Biochemist: The target is an archaeal putative zinc ribbon domain-containing protein, with this sequence: MSLALRCESCGMPMATNEEHGAQNPDNPYCIHCTDMKGKLLSFEKKFEDLVKSAMDTRWMNREQAEKSVLGQMGQMPAWRDRVAQMKPGTSAAR

The starting nanobody, numbered sequentially along its chain, is: EVQLVESGGGVVQPGGSLRLSCVASRIIVSRRYMAWYRQTPGNQRDWLATINSDGETRYADSVKGRFTVSRDNAKNTVYLQMNSLRPEDTALYYCRDFWYDYWGQGTLVTVSS

Computed backbone of the complex, before any changes:
Amino acid sequence: MSLALRCESCGMPMATNEEHGAQNPDNPYCIHCTDMKGKLLSFEKKFEDLVKSAMDTRWMNREQAEKSVLGQMGQMPAWRDRVAQMKPGTSAAR
Amino acid sequence: EVQLVESGGGVVQPGGSLRLSCVASRIIVSRRYMAWYRQTPGNQRDWLATINSDGETRYADSVKGRFTVSRDNAKNTVYLQMNSLRPEDTALYYCRDFWYDYWGQGTLVTVSS
Repeated sequence: MSLALRCESCGMPMATNEEHGAQNPDNPYCIHCTDMKGKLLSFEKKFEDLVKSAMDTRWMNREQAEKSVLGQMGQMPAWRDRVAQMKPGTSAAR
Repeated sequence: EVQLVESGGGVVQPGGSLRLSCVASRIIVSRRYMAWYRQTPGNQRDWLATINSDGETRYADSVKGRFTVSRDNAKNTVYLQMNSLRPEDTALYYCRDFWYDYWGQGTLVTVSS
């Protein structure tokens, strides 16, 4: 039986213990969303990382990338309250 | 479409070294979380190493100290330097664009005497 827990910050499956933050299988966040001690990265750090990744095509400018990333993060347990505190449609300012 | 092409695999004796390359098209590797995985027959792909958009690196405990991930932004290429190779490192090695779930087709590394 293959049961892959999903990171509560980014939604990606964590197939092995080593993919959990601090390689702790009880950590609900993955190594890519946590620091070396397994602590969830700041919203600002994660947001910027994902926005940079989304902008690597010539078809998506920063404003478009920010809106897309907020939509994705707003679906995740780690970030949905933070995203909900931002006004709809205005979170991609600048 | 996005393509990731791994190369540099081969046959090497225990204790040897290899450097794998992953050349990317249609993405900018310095803006992505680029990762290396490996797979043996009948098993899941195991995460080994990641280099993030800031150039920070993370490693699985099983390879820490022996493997180094790096990149050359001018060549749009990610590397995996593998030292002190062991027979259990024998596997098909994959490059991955982590957030967008693009994979290469893999390059085979065989460590045997």

Structural biologist: The structures and binding effects are all computed rather than measured, so they may be mistaken.

Biochemist: The first trial is R31Q, in the binder's CDR1. The arginine's backbone hydrogen-bonds to target S53. Is the mutation predicted to be favourable or unfavourable for binding?

Structural biologist: Neither; it looks neutral, and the parent sequence stays. Glutamine only grazes target K52, S53 and D56, while CDR3 picks up contacts elsewhere. The arginine side chain seems dispensable in this setting.

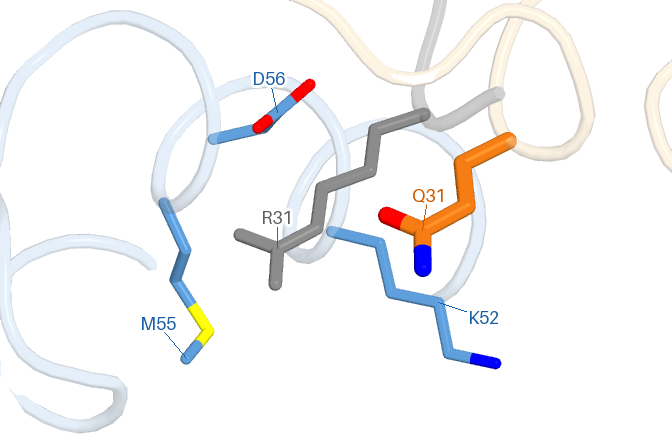
R31Q near target K52, M55 and D56, with the old side chain gray, the new one orange and target residues blue. Dashes in these pictures mark polar contacts in a single prediction; a bond that most other predictions lack is treated as absent in the text.

Biochemist: In CDR3, Y100 rests against target S53 and hydrogen-bonds to the backbone of target A54. Any predicted binding penalty from Y100S?

Structural biologist: None; it's a bonus, and this becomes the parent sequence. Serine sits against target T57, and binder R32 gains a hydrogen bond to target S53 as binder R31 loses its own. A small residue may let the loops settle better against this helix.

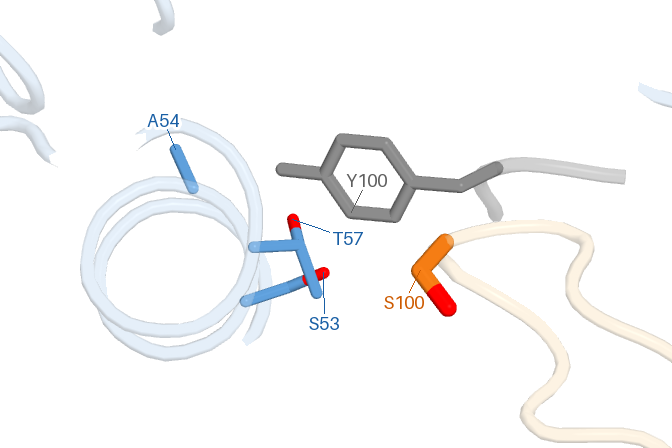
Y100S beside target S53, A54 and T57.

Biochemist: R58, in CDR2, hydrogen-bonds to the backbone of target I31, T34 and D35, and lies against D35 and M36. Is R58T expected to increase affinity?

Structural biologist: No; a large decrease is expected, so it is dropped. The variant has no reliable binding arrangement. Threonine is probably too short to reach the backbone carbonyls where that target helix gives way to a loop.

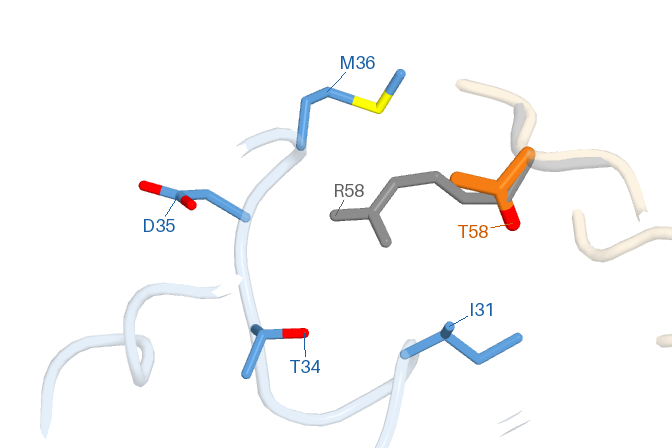
R58T laid onto the earlier design's pose, with target I31, T34, D35 and M36.

Biochemist: R58K keeps a positive charge at those same backbone contacts. Does it sacrifice predicted binding strength?

Structural biologist: Yes, strength is sacrificed in the prediction, and arginine stays. Lysine still bonds to the backbone of target I31 and T34 and touches M36, but loses D35. Its single amino group probably cannot span as many carbonyls as arginine's broad guanidinium.

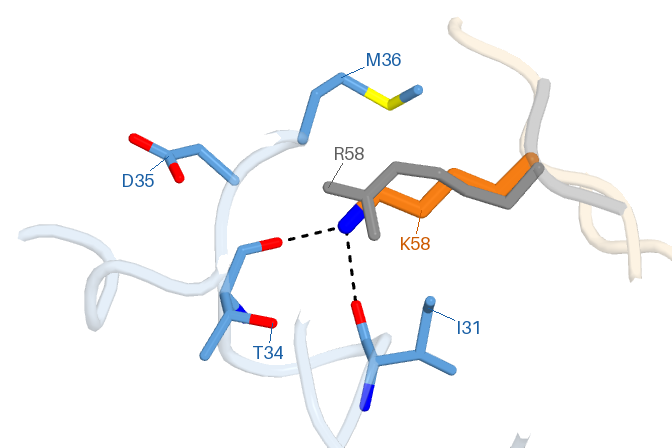
R58K beside target I31, T34, D35 and M36.

Biochemist: Back in CDR1, R32 touches and hydrogen-bonds to target S53, and forms a salt bridge with target D56. Would R32Y be favourable or unfavourable?

Structural biologist: Strongly unfavourable, as modelled, so it is not kept. The binder's placement becomes uncertain, leaving no contacts to trust. The long, rigid tyrosine may fit poorly against the helix while offering target D56 no suitable partner.

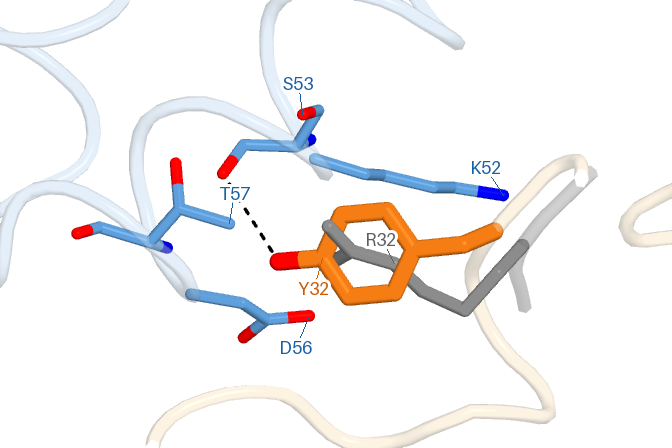
R32Y near target K52, S53, D56 and T57.

Biochemist: F98, in CDR3, nestles against target M12 and H32. Is there a computed binding penalty from F98S?

Structural biologist: Yes, a heavy one, and the parent sequence stands. Again no dependable complex emerges. Serine presumably leaves a gap where the phenyl ring covered the methionine and histidine.

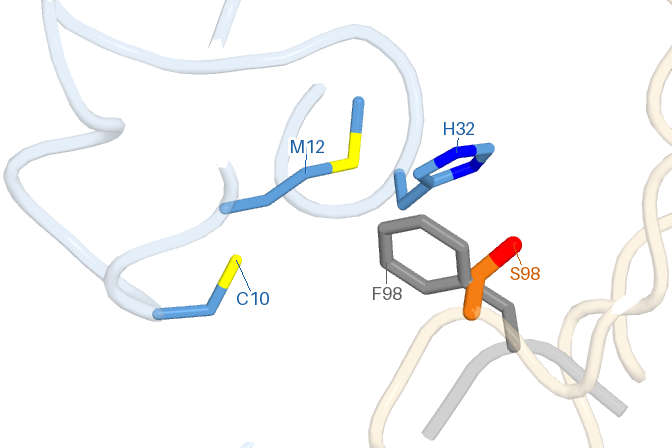
F98S near target C10, M12 and H32.

Biochemist: Consider R32H, again replacing the arginine that engages target S53 and D56. Should we expect higher affinity?

Structural biologist: Yes, an increase is expected, and the mutation joins the parent sequence. The binder's new histidine lies against both residues and hydrogen-bonds to target D56. So the salt bridge appears unnecessary. A compact ring with a well-placed donor may fit where the longer tyrosine does not.

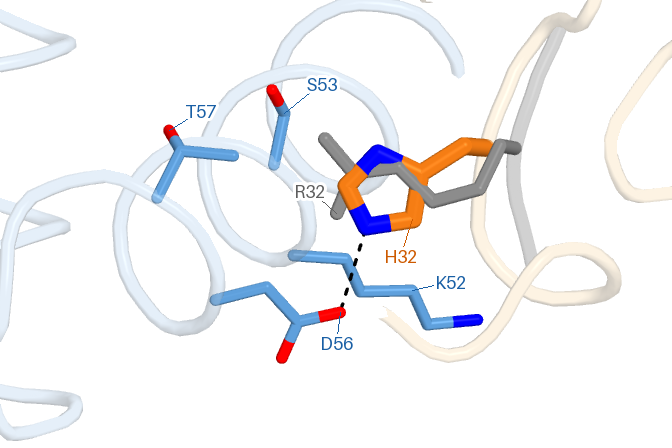
R32H beside target K52, S53, D56 and T57.

Biochemist: Its CDR1 neighbour, Y33, contacts target H32 and D49, with a hydrogen bond to the aspartate. Does Y33H sacrifice binding strength?

Structural biologist: Yes, a great deal in the prediction, so tyrosine stays. The histidine touches and hydrogen-bonds to target H32 but loses D49. Binder W47 gains contact with target H32, while binder T50 loses its hydrogen bond there. Tyrosine's length is probably what lets it bridge the two target helices.

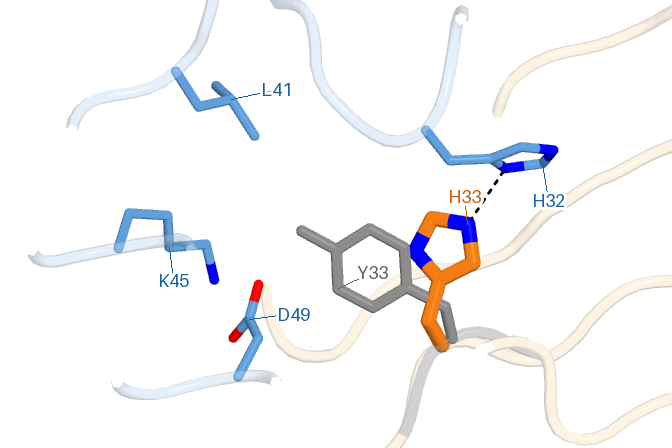
Y33H near target H32, L41, K45 and D49.

Biochemist: F98S comes up again, now with histidine at binder position 32. The phenylalanine still covers target M12 and H32. Favourable or unfavourable in this background?

Structural biologist: Very unfavourable by prediction, and it is discarded. This time there are contacts to read: serine keeps target H32 but loses M12. New hydrogen bonds from binder I28 to target D56 and binder Y37 to target E19 apparently cannot make up for that hydrophobic packing.

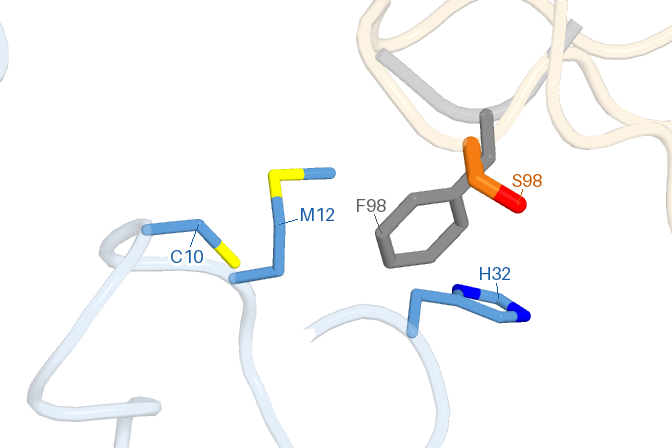
F98S in the updated parent sequence, near target C10, M12 and H32.

Biochemist: The binder's S53, in CDR2, hydrogen-bonds to target D49. Any modelled binding penalty from S53D?

Structural biologist: None; it's a gain, and we have a new parent sequence. The aspartate forms salt bridges with target K45 and K52, which probably outweigh repulsion from nearby target D49. Binder R31, W47 and D61 also gain contacts, though binder H32 no longer packs against target S53.

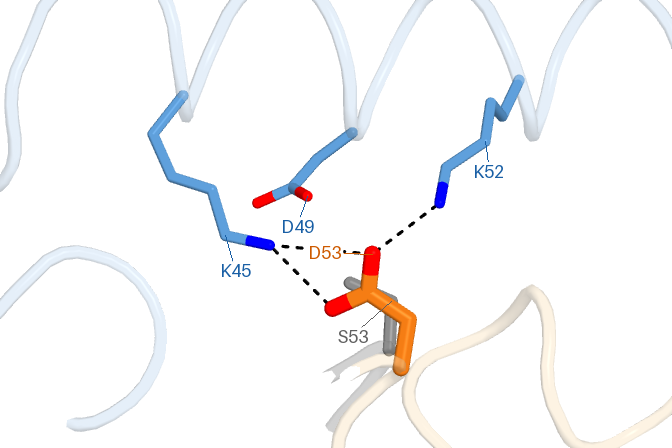
S53D among target K45, D49 and K52.

Biochemist: F98Y adds a hydroxyl to the ring lying on target M12 and H32. Is it expected to increase affinity?

Structural biologist: No; essentially no change is expected, and phenylalanine stays. Tyrosine keeps both contacts, although binder Q44 loses target A15 and binder W99 loses target C33. Taken with the serine results, this suggests that the ring is what counts.

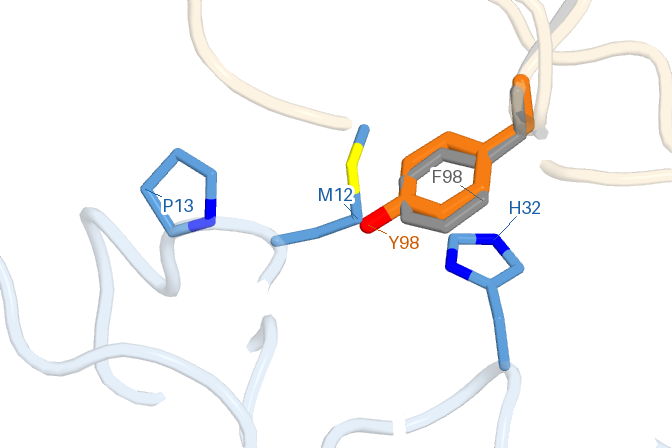
F98Y beside target M12, P13 and H32.

Biochemist: E56, in the binder's CDR2, only brushes target M36. Does E56L cost any binding strength?

Structural biologist: No, predicted strength is preserved, but without a gain the parent sequence is unchanged. Leucine finds no lasting target contact, and binder W47 and S100 each lose one. The position seems too peripheral for a hydrophobic side chain to exploit the methionine.

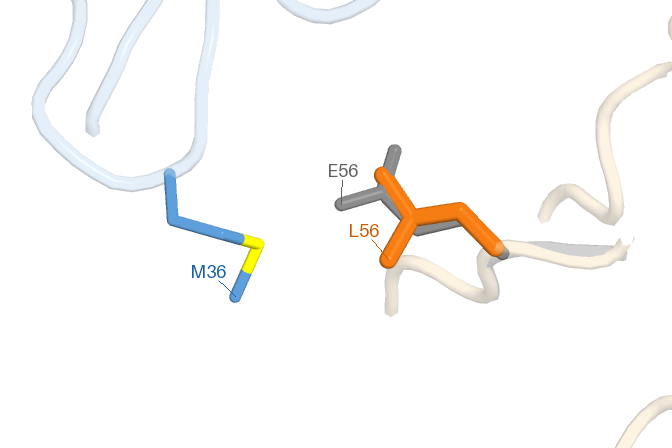
E56L near target M36.

Biochemist: In the current parent sequence, R58 bonds to the backbone of target I31, T34 and D35, and leans on I31 and M36. Is R58I favourable or unfavourable?

Structural biologist: Markedly unfavourable in the model, so it is set aside. Isoleucine retains only the packing against target I31, and binder R31, Q44 and W99 each shed a contact. Its side chain cannot donate hydrogen bonds, which likely explains much of the loss.

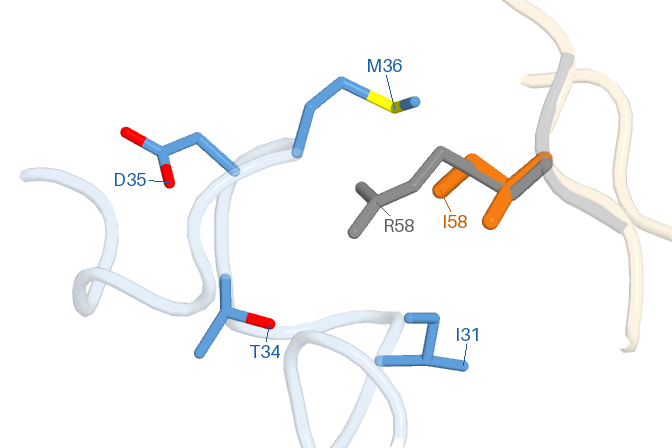
R58I beside target I31, T34, D35 and M36.

Biochemist: And R58L, replacing the same arginine and its backbone bonds? Any binding penalty?

Structural biologist: Yes, a clear predicted penalty, though smaller than isoleucine's, and arginine remains. Leucine scarcely reaches target I31 and also lacks the hydrogen bonds. The contacts don't explain why it fares better than isoleucine, or why lysine's remaining bonds give no obvious advantage over it.

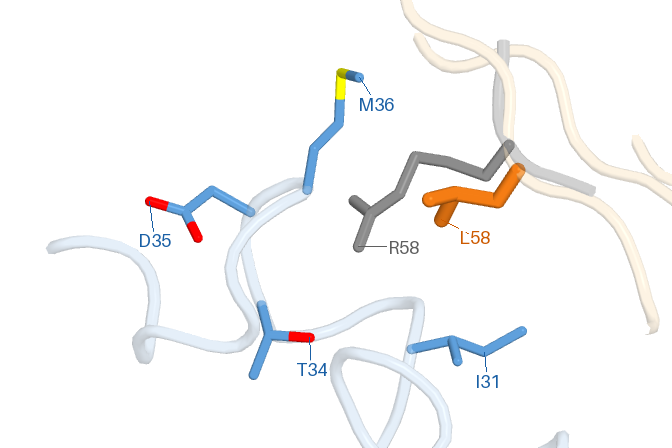
R58L near target I31, T34, D35 and M36.

Biochemist: Y33Q puts a flexible amide in place of the tyrosine spanning target H32 and D49. Is an increase in affinity expected?

Structural biologist: No; a steep decrease is expected, and it is not carried forward. Glutamine touches only target H32. Binder E56 gains target M36, but binder D54 loses its salt bridge to target K45, and binder W47 and W99 each lose a contact. As with histidine, failing to reach target D49 is a plausible cause.

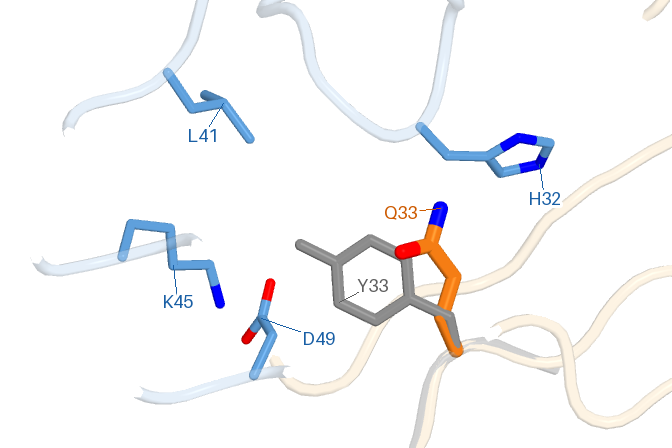
Y33Q near target H32, L41, K45 and D49.

Biochemist: R96, at the base of CDR3, makes only glancing contact with target M12. Does R96N sacrifice binding strength?

Structural biologist: Yes, predicted strength falls sharply, and the parent sequence is retained. No convincing bound position is found. So slight a target contact doesn't explain that; the arginine may help shape CDR3, but this is conjecture.

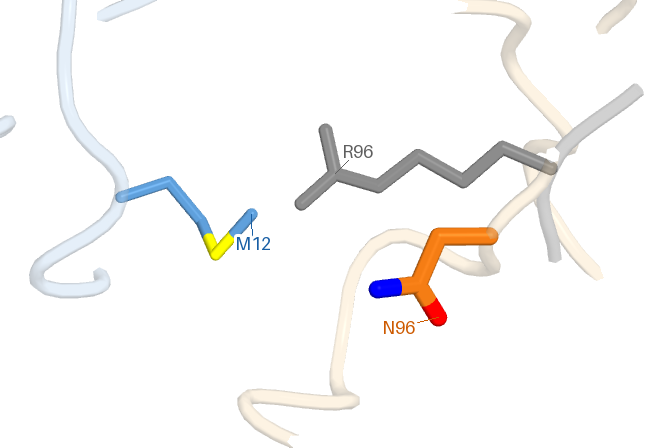
R96N near target M12.

Biochemist: Which design comes out best overall?

Structural biologist: The one carrying R32H+S53D+Y100S. It is predicted to bind far better than the starting nanobody, with a confidently modelled interface. Its sequence is: EVQLVESGGGVVQPGGSLRLSCVASRIIVSRHYMAWYRQTPGNQRDWLATINDDGETRYADSVKGRFTVSRDNAKNTVYLQMNSLRPEDTALYYCRDFWSDYWGQGTLVTVSS

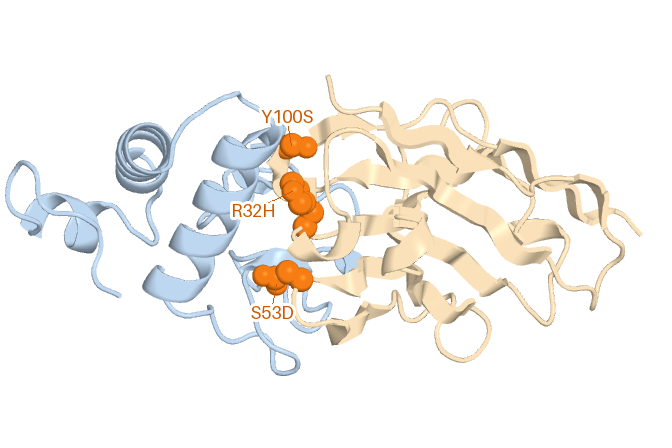
The whole final complex, with the target pale blue, the binder pale orange and side chains that differ from the start as orange spheres.

Biochemist: What does this target want from a binder?

Structural biologist: The predictions favour aromatic side chains around target H32. Binder position 33 needs tyrosine's reach to target D49, and position 98 needs a ring, phenylalanine or tyrosine, against target M12. Binder W47 and W99 also pack widely there, and binder D61 hydrogen-bonds to target E18 and Q23, though no trial tests those three.

At binder position 58, arginine is favoured for its hydrogen bonds to the target backbone. Along the target helix from K45 to T57, the preferences are aspartate at binder position 53 between the lysines, histidine at 32 facing target D56, and a small serine at 100.

The predictions argue against shortening binder Y33, removing the ring at 98, putting tyrosine at 32, or replacing R58, even with lysine. Binder positions 31 and 56 each tolerate the mutation tried, but R96 looks best left alone despite how little of the target it touches.